# Editing an antibody against a TonB-dependent receptor

The target is a TonB-dependent receptor from Chromatiaceae, possibly one domain of it.

Target sequence: MNTSTLIRIAAALLLAATLSNTQAASALQELAAADASFKYSAERDLWVQISAYDREGAPADLRTVEILEALNADGNETRVLERGLTDATGSFERKVRVPAATKQLTVRVGVLGITNTVTMNLDAGGTLTHTFE

Starting antibody Fv, numbered sequentially along each chain: VH: DVQLQESGPSLVKPSQTLSLTCSVTGDSITSYFWSWIRKFPGNRLEYMGFVTTDDDTFYNPSLKSRISITRDTSKNQYYLDLNSVTTEDTATYYCANRTGVYWGQGTLVTVSA VL: DIVLTQSPATLSVTPGNSVSLSCRASQSINSFLHWYQQKSHESPRLLIKYATRLQSGIPSRFSGSGSGTDFTLSINSVETEDFGMYFCQQSINVLRTFGGGTKLEIK

Predicted structure:
Amino acid sequence: MNTSTLIRIAAALLLAATLSNTQAASALQELAAADASFKYSAERDLWVQISAYDREGAPADLRTVEILEALNADGNETRVLERGLTDATGSFERKVRVPAATKQLTVRVGVLGITNTVTMNLDAGGTLTHTFE
Amino acid sequence: DVQLQESGPSLVKPSQTLSLTCSVTGDSITSYFWSWIRKFPGNRLEYMGFVTTDDDTFYNPSLKSRISITRDTSKNQYYLDLNSVTTEDTATYYCANRTGVYWGQGTLVTVSA
Amino acid sequence: DIVLTQSPATLSVTPGNSVSLSCRASQSINSFLHWYQQKSHESPRLLIKYATRLQSGIPSRFSGSGSGTDFTLSINSVETEDFGMYFCQQSINVLRTFGGGTKLEIK
């Protein structure tokens, strides 16, 4: 195989790798943009407002809060949409983007000795509000 | 103990931007959600908006195009900017944490030509 | 917006007597109703949170009741330092709203 052929093969392999990566990145960008555009037109913002008190009635500060959605109709497989901590007064607020067809969310708080999980129906007002105590 | 103090101009001309600072002492601003509330002449209170520990914001729809709330964690301060003010924006402005446990003393801002 | 209507607008009372202040919401807010006191030249002071829960450091002569749309702040044996404005505020929506206030004044 002569030197000119080797250079052409090497250039073609480098170009193919570059084009393949660029094509993959571009396709991922187009898929993400199309997916975001479709989901954005079929999605809405929801504010989740949580207050938590411990077993003794004191604010449950710096405790985990997880906002979950069901991945299947049975609700036995879930995804964490958002995770955070309550503030020093036991409060937590997060803006969550959900599919407009979403009917329920589950919220779980890392507090022992209370009912620490709730599943709530979404209302038309765009806010979910719950006190764990 | 946590203490809040509003600072900024007491007089602003119409069409200008009203800019206020809330200085927080006694704890980090990263430990709370922070609000701005104003009281108009005649004792009407209006909730203006708040900022989360993750820098998400909510603004009262009546102010949405004019209001900005931001934080500077290195200075332990958060801020209100209200653009294009009119005489109807004359009020006492309060900083407070979201649950209303801690409040500043309030600062009167008059909008007048 | 959720409208909170407070009544009466002004309430005159002799110290030592008891009073009740009303807050009515335009729609159900469950128990997400809070009470504040504001004296002249002071900032608001949280008294009652979640309709009935007394805030730390508030005297036990203050109490709250109600749920849904009808809420009451009660002051048992009013003291001279209790005179001033009282506001209710809802937190069921991310947009907080306040009532118009009740002025508690000496009779």

All structures and binding effects here are inferred by computation, and none has been observed experimentally.

## Around target T89 and Y53

Round 1. What do heavy S31D and light Y50W do to the starting design, our baseline?

Result: Computed binding goes down. Heavy S31 makes a backbone hydrogen bond with target A88, whereas aspartate only grazes target D87, a like charge. Light W50 still packs on target Y53 but trades a hydrogen bond to target S51 for packing. Heavy F33 and F50 also lose contacts. Either edit could be responsible.

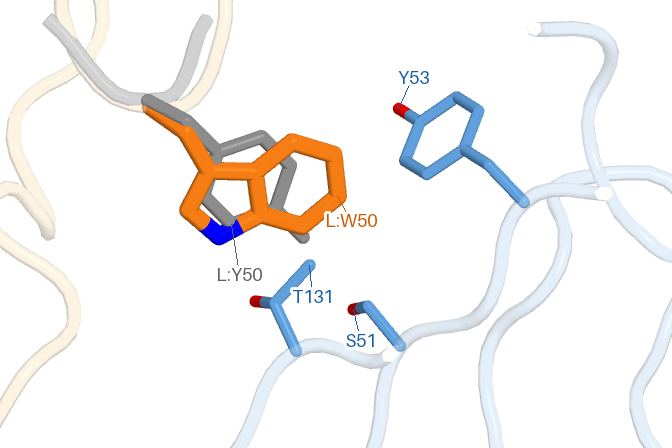
Light Y50W beside target S51, Y53 and T131, with the old side chain gray, the new one orange and target residues blue. In every panel, a dashed line is a polar contact in that particular model; the description keeps to bonds found in a majority of the models.

Round 2. How does heavy T99N fare?

Result: It sends computed binding down. Asparagine keeps the hydrogen bond to target T89 and adds one to target S91, while heavy F33 slips off target D87. The contacts do not clearly explain the decline, but an extra hydrogen bond evidently guarantees no gain.

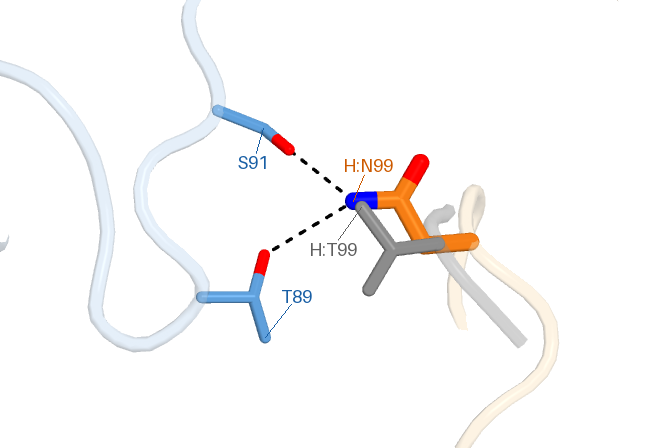
Heavy T99N with target T89 and S91.

Round 3. What about heavy Y32F with light S91R?

Result: Down goes computed binding. The heavy-chain ring shifts from target A88 and T89 to D87 and A88, and neighbouring heavy S31 and F33 lose contacts. Light R91 keeps serine's backbone hydrogen bond to target Q49, but its long, charged side chain finds no target partner. Neither edit is isolated.

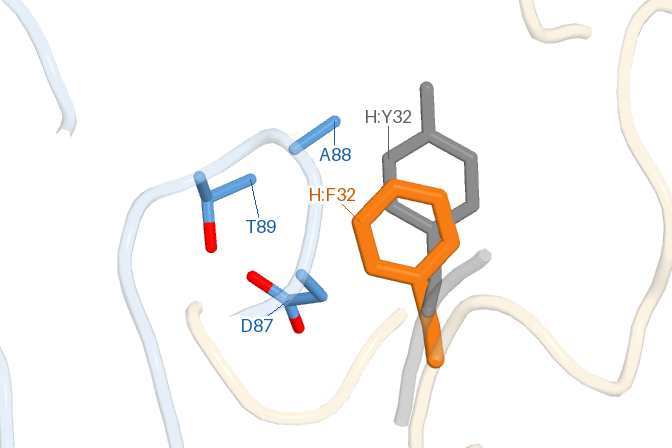
Heavy Y32F with target D87, A88 and T89.

Round 4. What happens with light R53L?

Result: Computed binding holds about level, and the baseline stays. Arginine packs on target Y53, hydrogen-bonds to the backbone of target G57 and forms a salt bridge with target E133. Leucine makes no lasting contact. Perhaps water competes so well for these polar partners that the arginine adds little overall.

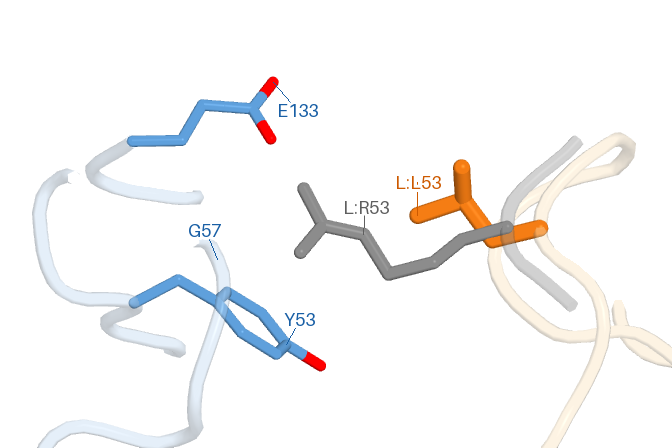
Light R53L with target Y53, G57 and E133.

## The first two heavy loops and their light partners

Round 5. How do heavy D54N and light V94T fare together?

Result: Computed binding goes far down, and the antibody cannot be placed reliably. In the baseline, heavy D54 forms a salt bridge with target R94, and light V94 packs on target W47. The edits preserve shape but remove a charge and make a hydrophobic side chain polar. Either change might unsettle the interface.

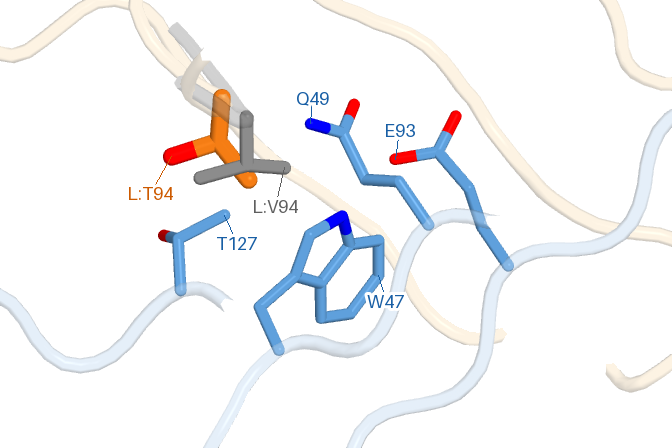
Light V94T with target W47, Q49, E93 and T127.

Round 6. What follows from heavy Y32R with light N93S?

Result: Again computed binding goes down sharply, leaving no trustworthy pose. Heavy Y32 rests on target A88 and T89 in the baseline, while light N93 only brushes target Q49 and T127. Replacing a packed ring with a flexible charge seems the likelier cause, though the light edit may contribute.

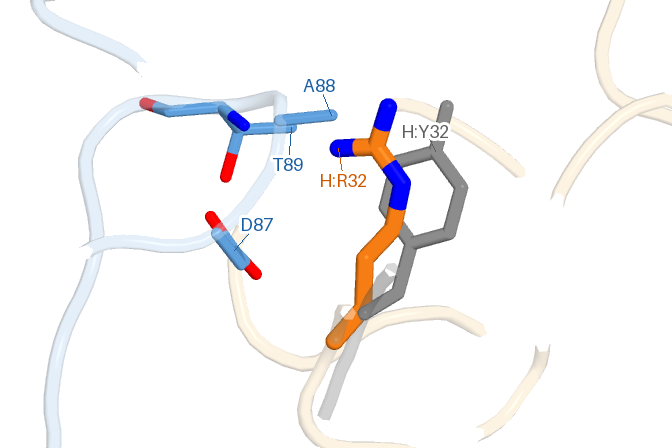
Heavy Y32R laid onto the earlier design's pose, with target D87, A88 and T89.

Round 7. What does heavy F33N do?

Result: Computed binding goes up, and this becomes the baseline. Phenylalanine packs on target D87, F92 and E93, whereas asparagine hardly reaches E93. Nearby, heavy Y32 moves from target T89 to D87, and heavy D54 packs on target R94, though near the like-charged target E82. The heavy S31 hydrogen bond and light R96 salt bridge disappear. The contacts alone do not explain the gain, but a small polar side chain may suit the acidic surroundings better than a ring.

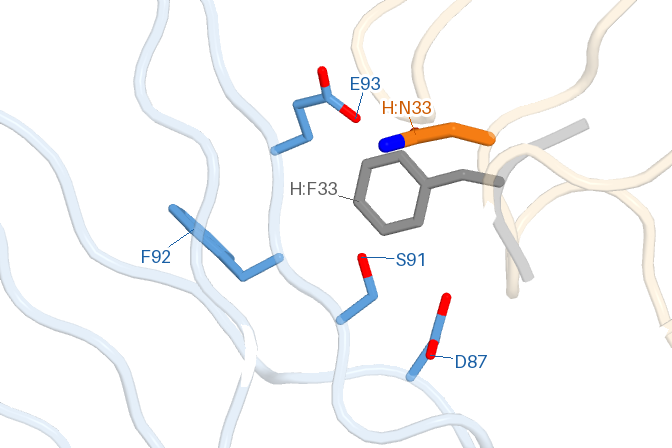
Heavy F33N with target D87, S91, F92 and E93.

Round 8. What if the reversal heavy N33F accompanies light F32H?

Result: The pair takes computed binding down. Heavy F33 packs on target E93, while heavy Y32 and D54 lose their recent packing. Light H32 keeps phenylalanine's contact with target T129, loses target H130 and hydrogen-bonds to target T131. Given round 7, the reversal is a plausible cause, so histidine's own effect remains unknown.

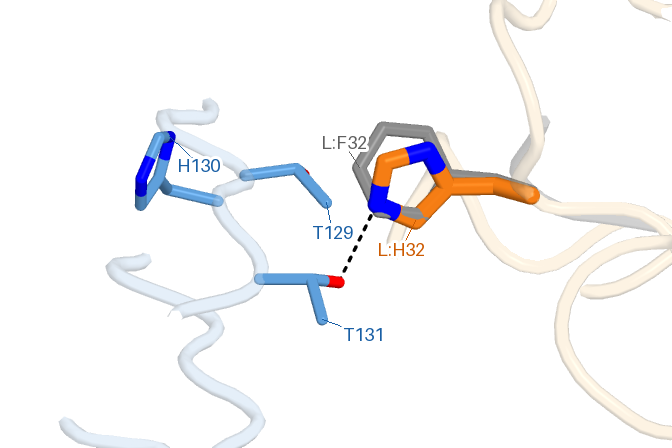
Light F32H with target T129, H130 and T131.

## Along the target strands at R94 and T129

Round 9. How does light I92L fare?

Result: Computed binding barely moves, so the edit is set aside. Both residues hydrogen-bond to target Q49 and T129 through their backbone, which a swap between similar side chains leaves intact.

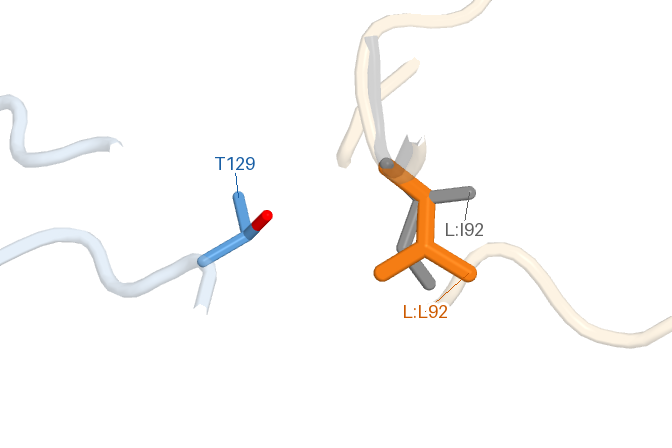
Light I92L with target T129.

Round 10. And light I92L combined with heavy T53I?

Result: Computed binding is again about unchanged, and neither edit is kept. Light L92 retains its backbone bonds. Heavy I53 packs on target R94, which threonine only skims, but heavy D54 loses its packing there. Heavy N33 and light R96 gain polar contacts with target E93, without a net benefit.

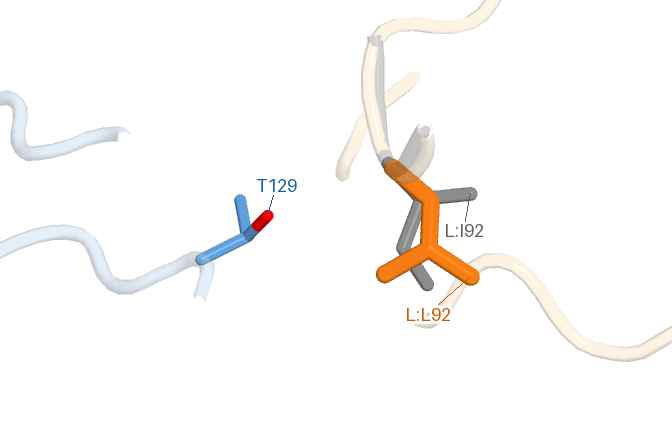
Light I92L with target T129.

Round 11. What comes of heavy T53F with light F32Y?

Result: Up goes computed binding, and both edits join the baseline. Heavy F53 packs on target F92 as well as R94, plausibly because a ring spans more than threonine or isoleucine can. Light Y32 keeps target T129, gives up target H130 and hydrogen-bonds to target T131 and its backbone, as its added hydroxyl allows. Heavy N33 bonds to the backbone of target E93, heavy D54 leaves target E82, and heavy R98 loses its bond to target Q49. The credit cannot be divided.

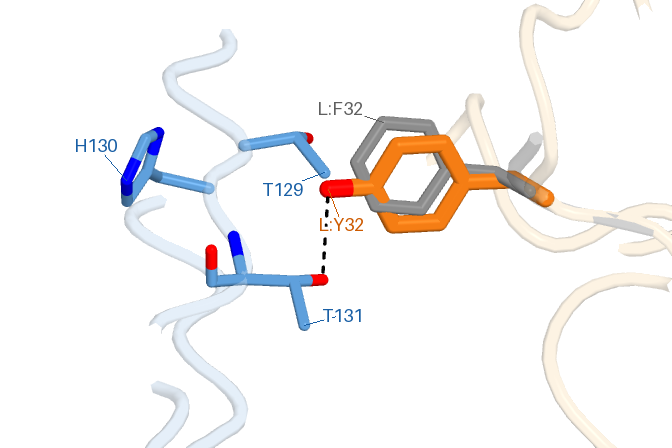
Light F32Y with target T129, H130 and T131.

## Around target Y53 and Q49

Round 12. How do heavy Y102F and light Y50L fare?

Result: Computed binding goes up, and both are carried forward. Heavy Y102 only grazes target T89, and phenylalanine has no persistent contact. Light L50 gives up tyrosine's hydrogen bond and packing with target S51 but stays on target Y53. A compact hydrophobic residue may fit here better than tyrosine or tryptophan, although neither replacement at this position is tested alone.

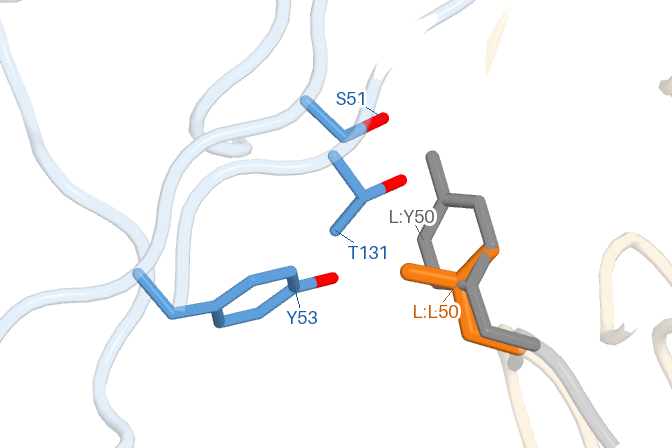
Light Y50L with target S51, Y53 and T131.

Round 13. What does light S91T do?

Result: Computed binding stays much the same, as does the baseline. The backbone hydrogen bond to target Q49 persists, and the added methyl group appears to be tolerated without making a new contact.

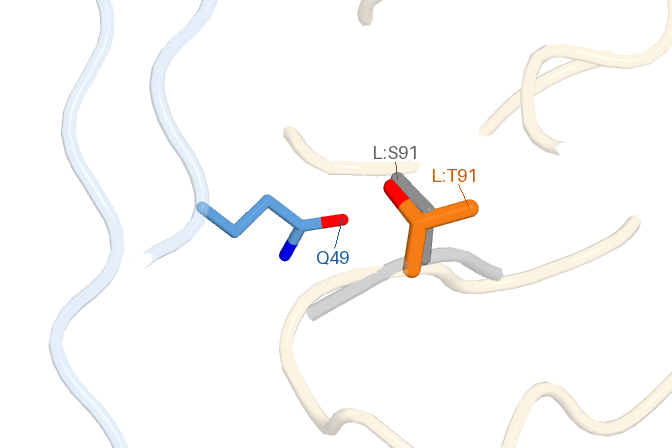
Light S91T with target Q49.

## Around target W47

Round 14. What happens with heavy F58L?

Result: There is no real shift in computed binding, and the edit is not kept. Leucine packs on target W47 as phenylalanine does, suggesting that hydrophobic contact suffices here. Gains elsewhere, including a salt bridge from heavy D56 to target K95, bring no overall advantage.

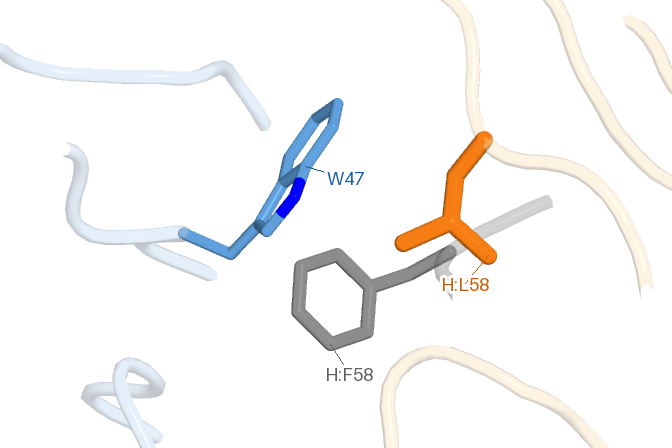
Heavy F58L with target W47.

Round 15. What if heavy F58L comes with light V94H?

Result: Computed binding goes down. Both positions still pack on target W47, and the heavy D56 salt bridge reappears. Since heavy F58L alone is neutral, the histidine is the likely cause. A larger, more polar ring may suit the tryptophan less well than valine does.

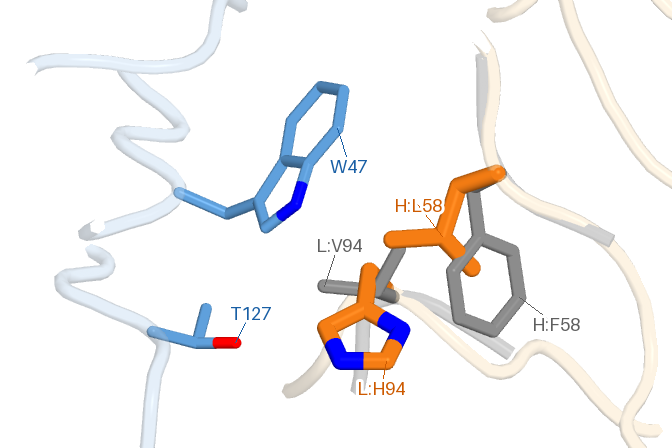
Light V94H and heavy F58L with target W47 and T127.

Round 16. How does heavy F50I fare?

Result: This edit brings computed binding down. Phenylalanine packs on both target W47 and E93, whereas isoleucine reaches only W47. Light I92 gains a backbone bond to target Q49, apparently too little to replace the ring's reach.

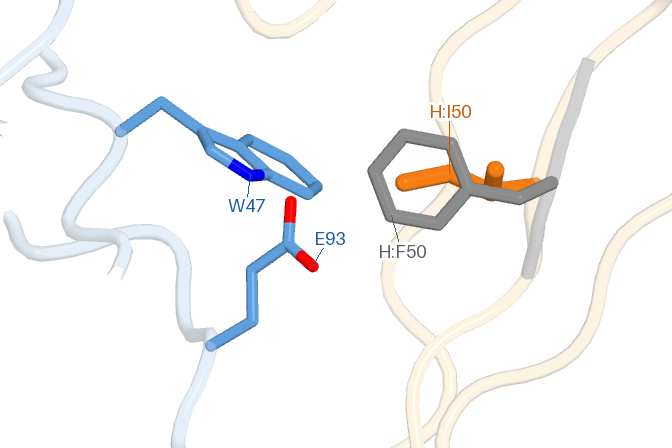
Heavy F50I with target W47 and E93.

## What this target wants

The best design is the round 12 baseline, carrying heavy F33N, T53F and Y102F with light F32Y and Y50L. Its computed binding is far above the start, and its interface is predicted with confidence.

Final sequence: VH: DVQLQESGPSLVKPSQTLSLTCSVTGDSITSYNWSWIRKFPGNRLEYMGFVTFDDDTFYNPSLKSRISITRDTSKNQYYLDLNSVTTEDTATYYCANRTGVFWGQGTLVTVSA VL: DIVLTQSPATLSVTPGNSVSLSCRASQSINSYLHWYQQKSHESPRLLIKLATRLQSGIPSRFSGSGSGTDFTLSINSVETEDFGMYFCQQSINVLRTFGGGTKLEIK

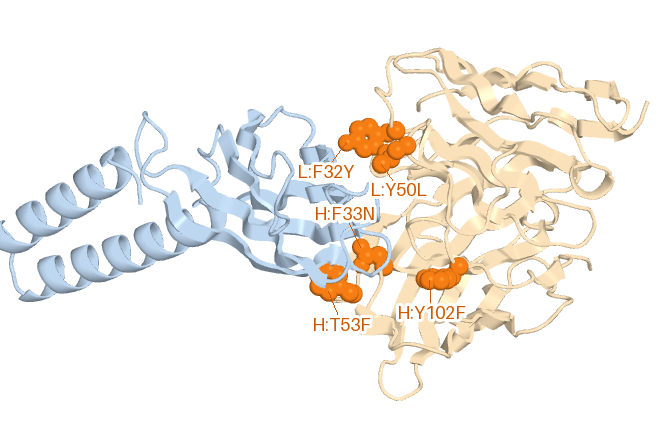
The whole final complex, with the target pale blue, the binder pale orange and side chains that differ from the start as orange spheres.

The predictions favor hydrophobic cover for target W47: phenylalanine at heavy 50, phenylalanine or leucine at heavy 58, and valine at light 94. Near target E93 they favor asparagine over phenylalanine at heavy 33, alongside salt bridges from heavy R98 and light R96, neither of which is edited here.

Paired edits give more tentative support for a ring at heavy 53 against target F92 and R94, tyrosine at light 32 bonding to target T131, and leucine at light 50 on target Y53. They also favor keeping heavy Y32 on target A88 and the negative charge of heavy D54 beside target R94. Light 53, 91 and 92 tolerate the single edits tried.

The predictions argue against heavy F50I, heavy T99N and polar replacements for light V94, and most strongly against heavy D54N with light V94T or heavy Y32R with light N93S.